# A minibinder against a bacterial TIGR02001 family outer membrane protein

The binder covered a largely hydrophobic face of this TIGR02001 family protein, formed by strands bearing L193, L195, I204, F206 and V222. Its first two helices lay on that face, while its third reached toward target W182. All structures and binding outcomes were computed, and none was measured.

Target sequence: MKQALRTLSLLAGTLMVALPASASVTGNIGATSNYLWRGATQTGDAPAVQGGIDFEHDSGLYLGTWASNVDFGDDTSYEIDFYGGYAGSIGEDFGYDISYLYYAYPDSDSSIDFGEVTLALSWKWFSIGYSKVVNAGSDVASAPFDEKDLSYINAGVSFPLSETLSISAHYGYSSGDVVNAWFDTDNYADYSLSLDKETDFGTISFLVSDTDLEDDDPKVVVGYSYSFDL

Starting binder, 75 residues: MSLRVKGMSKPDLIDLFLDMRDLLRALDDDASPEEAFDEFAEMFDEIERRARSASSSSGSSSSSSSRMAAMMRRR

Predicted complex (target, then binder):
Amino acid sequence: MKQALRTLSLLAGTLMVALPASASVTGNIGATSNYLWRGATQTGDAPAVQGGIDFEHDSGLYLGTWASNVDFGDDTSYEIDFYGGYAGSIGEDFGYDISYLYYAYPDSDSSIDFGEVTLALSWKWFSIGYSKVVNAGSDVASAPFDEKDLSYINAGVSFPLSETLSISAHYGYSSGDVVNAWFDTDNYADYSLSLDKETDFGTISFLVSDTDLEDDDPKVVVGYSYSFDL
Amino acid sequence: MSLRVKGMSKPDLIDLFLDMRDLLRALDDDASPEEAFDEFAEMFDEIERRARSASSSSGSSSSSSSRMAAMMRRR
């Protein structure tokens, strides 16, 4: 058994070399009229230019980076994310994704970077996700709040209205000390409806979003994104 | 330019959403970039028109800071 396992490892290495190219690198660029994160604007309701690079392997492994301008009312001017995870499917209808996402704010004078682990499951048109902060800079929330105490559960449905137009609905729920530190409430919900139209030169999006945060008005967002192979 | 819809009711926002669905459905799958840009312009104009009509009920410019401002002050 032990000799067979070593032999299989060598053969697996040879088999990997014999497989066709099994990875892709893609880029994306886009713009939005308002960068919303879990229903909350990251740009003071102002536009953002966004983009990233993604590496995907046939095994389901992925790595990527993404960036956007932000406006927090201080000298912090942009966010850059680094992420990686594993996604796959079981049968035709069931999908899973487990990932880590690190949010960096390189020009912030404060220590506000943080990272989350996410588990996402999908079945046909439905999805559900759970995210938990696992590391955080000390300024993400000041004492007495725990800067790692942030959890997010979300659910959605998306289905095609045509070959190029889809409609989606989303519900999310944020909880923990970080919500209190940021919004002066123990928790809040965000909800949205969205449309995505695919064209030969990119995707046009429209979204209506709201939260149950006090004094938070509904928002509409128009967006555009374009993806390309590298 | 921010797209503010302060003062629009939830039914008004649903009506806007359904009209945007019809607008996007009418855009041909092989539309030219110029046609798509005109679509964007029409979307922005319609949103702004409805938001301006609703804002006659006065938007809150109150002294209370937005939740985003509270989030930004956390250091």

Each step was built on, and compared with, the reference, meaning the best design up to that point. Swaps always refer to the binder.

## The binder's ends and target W182

Step 1 made the swaps M1F/R21L/M71R. M1 had grazed target P47, R21 in helix 1 had lain against target L161 and L195, and M71 in helix 3 against target W182 and F183. According to the prediction, the swaps made the binder worse at holding the target, and they were dropped. F1 still only grazed P47, L21 lost L161, and R71 exchanged F183 for target W37 as the pose shifted. Leucine's shorter reach may have contributed.

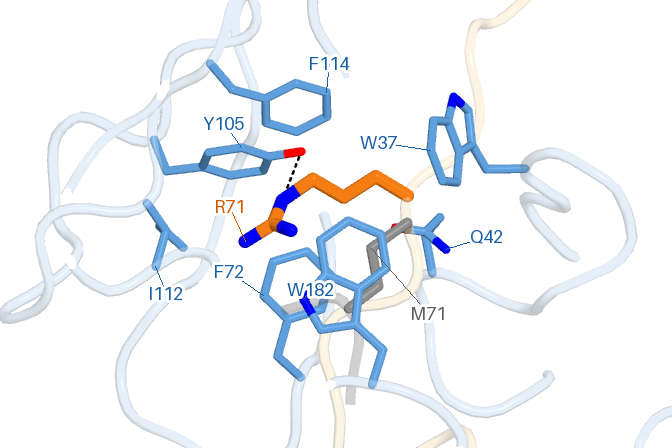
M71R near target W37 and W182, with the old binder laid onto the new pose, the old side chain gray, the new one orange and target residues blue. Each close-up shows one of several predicted models, with close polar atoms joined by dashes; the discussion ignores those that don't recur across predictions.

Step 2 introduced S2R/K6S/S65H/M68S. Loop residues S2 and S65 had lacked steady contacts, K6 had formed a salt bridge with target D217, and M68 had brushed target F183. In the structural model, binding increased, and this variant became the reference. R2 hydrogen-bonded to the backbone of target G44 and lay along D45 and A46. S6 touched D217 without the salt bridge, H65 found no steady partner, and S68 brushed target T41. Arginine's long, hydrogen-donating side chain plausibly anchored the N-terminus, although it was not tested alone.

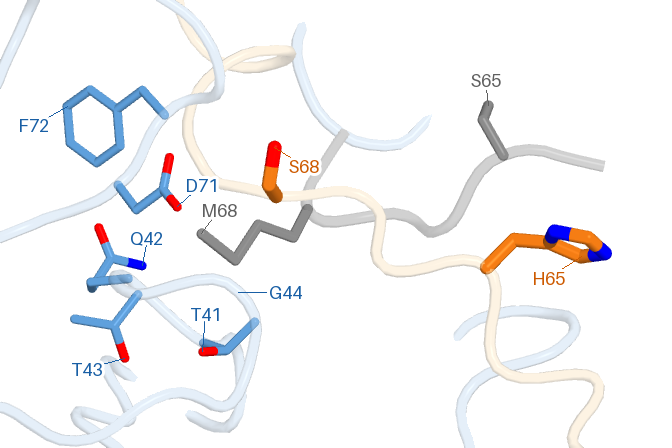
M68S and S65H near target T41, Q42, G44 and F72.

Step 3 tested F40I/M72F. F40 in helix 2 had covered target I204, V222, G223 and Y224, and M72 in helix 3 had touched target W182. With these swaps, the binder was predicted to bind more tightly, and both were carried forward. The smaller I40 kept I204 and Y224, while binder F72 met both W182 and the target's own F72. Binder S64 also gained hydrogen bonds to the backbone of target D215 and D217. Contact among aromatic rings may have helped, as may a better fit at position 40.

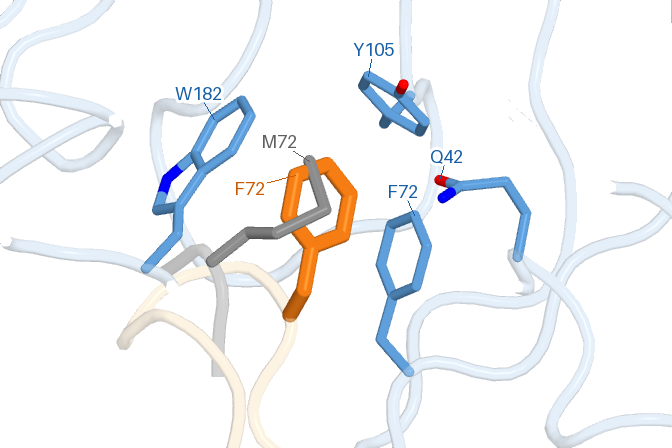
M72F among target Q42, F72, Y105 and W182.

## The edge and center of the strand face

Step 4 combined D29L/H65W/R73H/R74I. D29, in the loop after helix 1, had made a hydrogen bond with target T164 and a salt bridge with K197. H65 had touched target D216, R73 had grazed target F72 and G73, and R74 had had no steady partner. Predicted affinity fell far below that of the reference, which was retained. L29 lost both side-chain bonds but gained a backbone bond to target D200. The pose shifted, W65 and I74 made only glancing contacts, and H73 moved to target W66 and Y103. Binder R2 and S64 each lost a hydrogen bond, suggesting that the damage extended well beyond position 29.

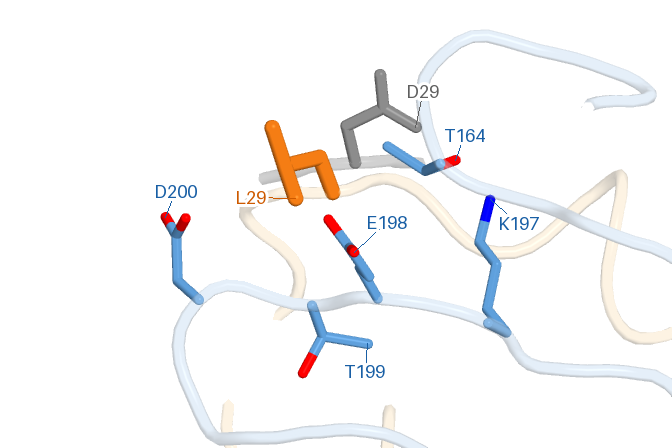
D29L beside target T164, K197, T199 and D200.

Step 5 made S6A/F17Q/I47G. S6 had touched target D217, and I47 in helix 2 had rested on target F206 and V220. F17 in helix 1 had spanned target I167, L193, S194, L195, F206 and V208. The prediction made this binder far worse at holding the target, and it was discarded. No reliable placement emerged. Polar glutamine probably suited the hydrophobic patch poorly, and glycine both removed a side chain and may have destabilized the helix.

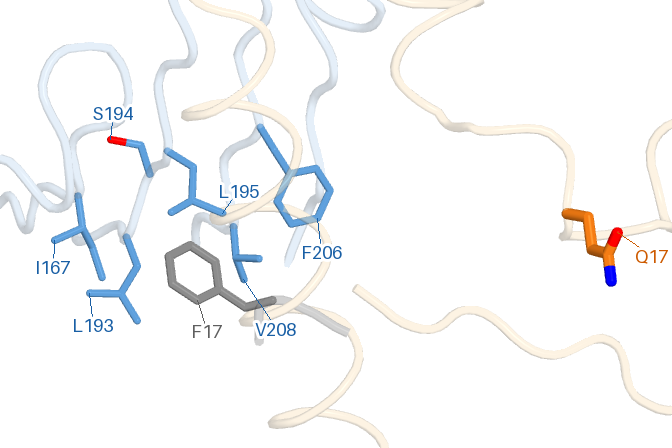
F17Q, laid onto the earlier design's pose, with target I167, L193, L195 and F206.

Step 6 introduced L24Y/I47M/R74A. L24 in helix 1 had sat among target L165, L195, K197 and I204, I47 had touched F206 and V220, and R74 had been unengaged. Modelled binding decreased sharply, so the reference stood. Y24 added target S205 and F206 and made hydrogen bonds, but the pose shifted. M47 lost V220, A74 only grazed W182, and binder L3, S6 and I40 each lost a contact. The larger ring may have gained local contacts by displacing the rest of the binder.

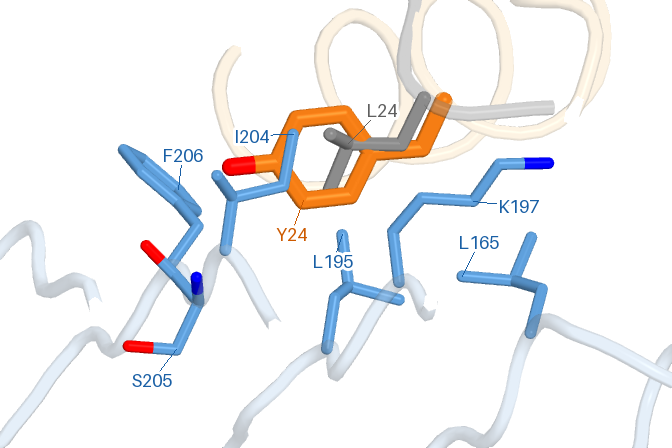
L24Y among target L165, L195, K197, I204 and S205.

Step 7 tested F17L/F72I, replacing the ring on the central hydrophobic patch and the ring against target F72 and W182. The variant was expected to bind more loosely and was not adopted. L17 retained only target L193, L195 and F206, and I72 merely brushed target F72. The pose shifted, and binder S64 lost its hydrogen bonds. Hydrophobicity alone apparently could not replace a broad ring at one or both sites.

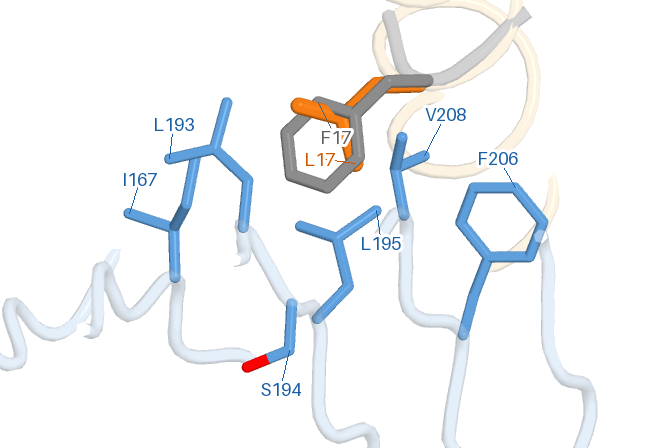
F17L against target I167, L193, L195, F206 and V208.

## The rim near target T199 and the aromatic patch

Step 8 combined D29P/A36V/M71R. D29 had bonded to target T164 and K197, A36 in helix 2 had grazed target I204, and M71 had lain against target V140 and W182. Predicted affinity improved, and the variant became the reference. V36 reached target T199, I204 and Y224, probably filling space that alanine had left open. P29 gave up the salt bridge but kept touching T164 and gained a backbone hydrogen bond with target D200, perhaps while stiffening the loop. R71 only skimmed W182 and F183. Since M71R had also appeared in step 1, its own value remained unclear.

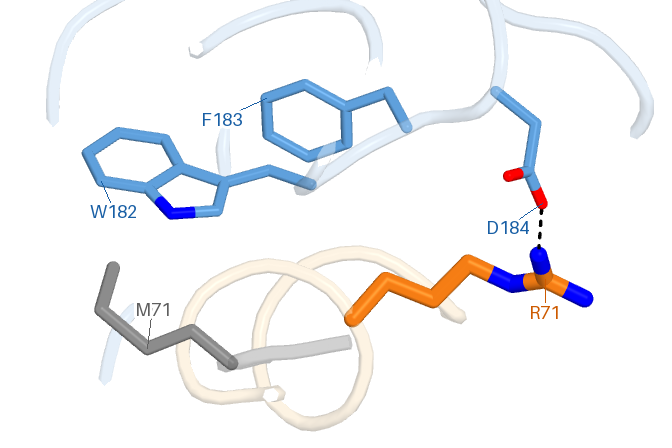
M71R near target W182, F183 and D184, with the old binder laid onto the new pose.

Step 9 made L13Y/L24V/P33K/S64A. L13 in helix 1 had touched target V208 and P218, L24 had touched L195, K197 and I204, P33 had rested on F201, and S64 had hydrogen-bonded to D217. According to the prediction, the binder became far worse at holding the target, and the swaps were rejected. In a shifted pose, Y13 added target V220, K33 stayed on F201, and A64 lost its contact. V24 touched L165 and K197 but no longer L195 or I204. Together with step 6, this suggested that position 24 was sensitive to size, although other swaps accompanied it both times.

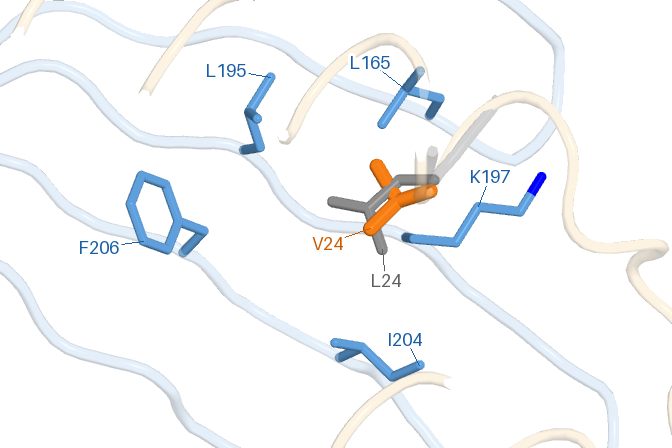
L24V among target L165, L195, K197 and I204.

Step 10 introduced A69S/R73F in helix 3. A69 had lightly touched target T41, G44, D71 and F72, and R73 had lacked a steady partner. The structural model left binding about the same, and the reference was unchanged. S69 made no steady contact, while F73 lay against target F72 and W182. The added ring may have been redundant, since binder F72 already engaged that pair.

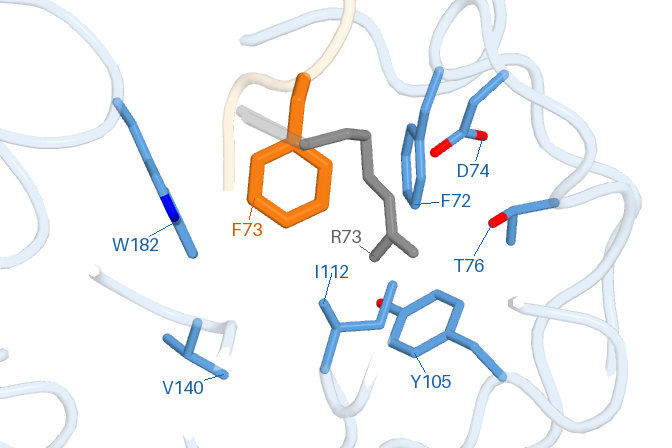
R73F near target F72, Y105, V140 and W182.

Step 11 tested F17Y/R21K/S66L/F72W. F17 had covered the patch around target L193 and F206, and R21 had touched L161 and L195. S66 had grazed target T41, D45 and K219, and binder F72 had met target F72 and W182. This variant was predicted to bind far more loosely and was set aside. It could not be placed with confidence. Burying a tyrosine hydroxyl among hydrophobic side chains was one possible cause.

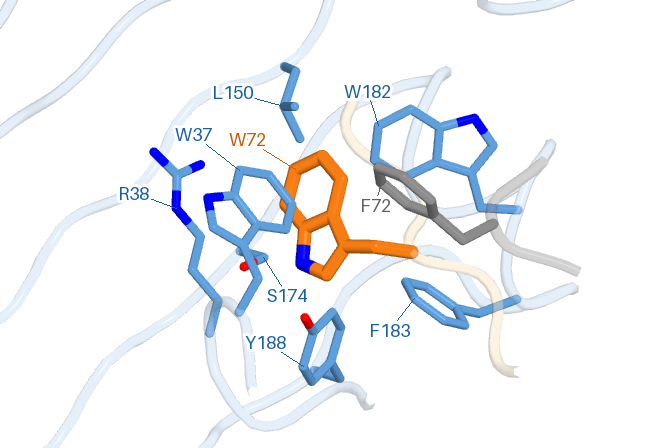
F72W, laid onto the earlier design's pose, with target W37, W182, F183 and Y188.

Step 12 combined A69T/A70I/F72W. A69 had made only light contacts, A70 no steady ones, and binder F72 had engaged target F72 and W182. Predicted affinity stayed near that of the reference, which was kept. T69 had no steady partner, I70 brushed target Q42 and F72, and W72 lay against target I112 and W182. Tryptophan thus seemed tolerated here, making it an unlikely sole cause of the result in step 11.

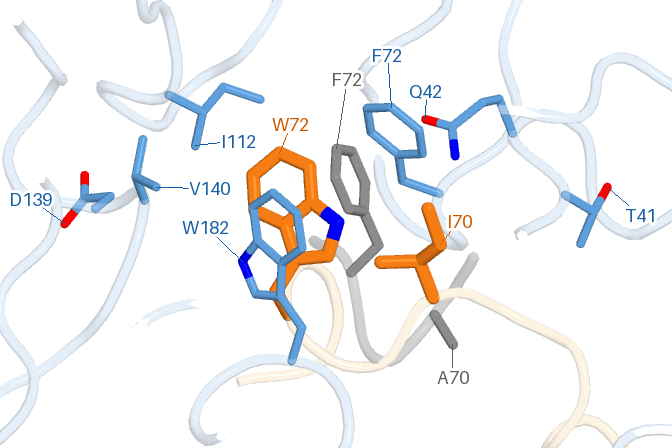
F72W and A70I near target Q42, F72, I112 and W182.

## Target F206 and the flanking loops

Step 13 made M20W/A31W/F37W. M20 in helix 1 had rested on target F206, loop residue A31 had grazed F201, and F37 in helix 2 had touched Y224. The prediction showed a binder far worse at holding the target, and the swaps were dropped. W20 added target V222 and W37 added F201 and I204, but W31 found no steady partner. The pose shifted, and binder L24, L27 and P29 lost interactions with target I204, K197 and T164, respectively. The extra bulk probably pried that edge away.

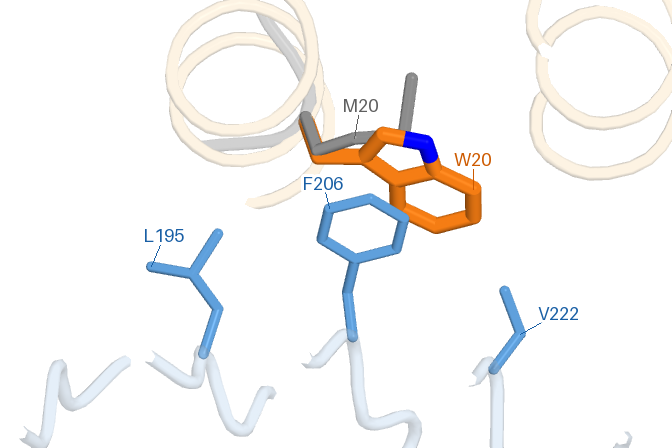
M20W against target L195, F206 and V222.

Step 14 introduced R2P/A31V/H65L/A70L. R2 had bonded to the backbone of target G44, A31 had grazed F201, H65 had grazed D215 and D217, and A70 had been free. Computed binding decreased greatly, and the reference stood. The model gave no dependable arrangement. Proline could not supply arginine's hydrogen bond, but the earlier contacts did not fully explain so large a loss.

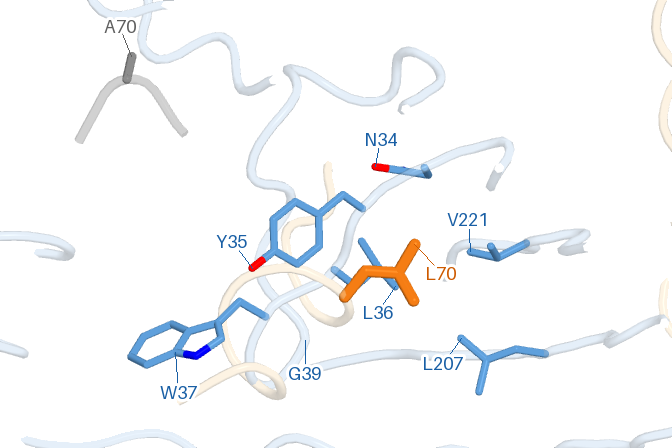
A70L, laid onto the earlier design's pose, with target Y35, L36, W37 and L207.

Step 15 tested F17L/F44H/R75D. F17 had covered the central patch, F44 in helix 2 had touched target S33 and V222, and R75 had made a backbone hydrogen bond to target S142. The variant was expected to bind far more loosely and was discarded. No trustworthy complex was obtained. F17L had still allowed a pose in step 7, so the more polar H44 or the charge reversal at position 75 may have added to the loss.

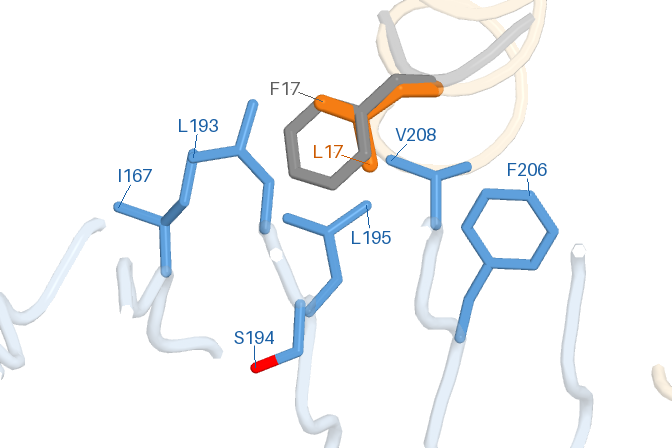
F17L with target I167, L193, L195, F206 and V208.

## The interface as a whole

The best design came from step 8 and carried S2R/K6S/D29P/A36V/F40I/S65H/M68S/M71R/M72F. Its interface was confidently modelled, and its predicted binding was far better than that of the start.

Final binder: MRLRVSGMSKPDLIDLFLDMRDLLRALDPDASPEEVFDEIAEMFDEIERRARSASSSSGSSSSSHSRSAARFRRR

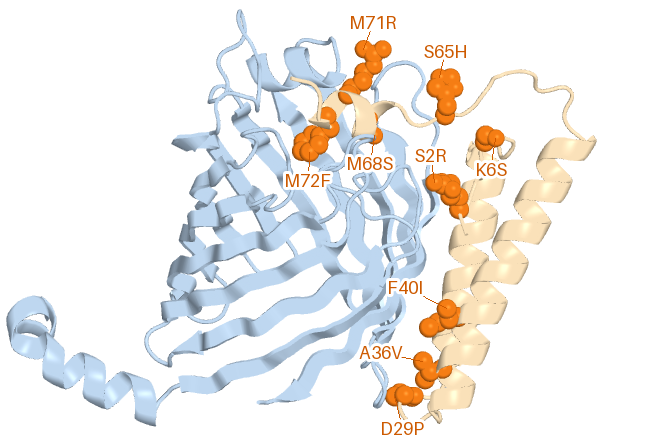
The whole final complex, with the target pale blue, the binder pale orange and side chains that differ from the start as orange spheres.

Because swaps came in groups, preferences at single positions remained inferences. The predictions favored a closely fitted hydrophobic core, with binder F17 over target L193, L195 and F206, M20 on F206, and L24 beside L195 and I204. Binder V36, I40, M43, F44 and I47 extended this cover across target I204, V220, V222 and Y224. At the edges, the predictions favored arginine at binder position 2 near target G44, proline at 29 near D200, and an aromatic ring at 72 against W182. The salt bridges of binder K6 and D29 appeared dispensable.

The predictions disfavored every variant that replaced binder F17, L24 or I47, as well as the one that put tryptophans at positions 20, 31 and 37. Polar groups in the core and bulk that displaced the binder appeared to be the main things to avoid, even where a larger residue gained local contacts.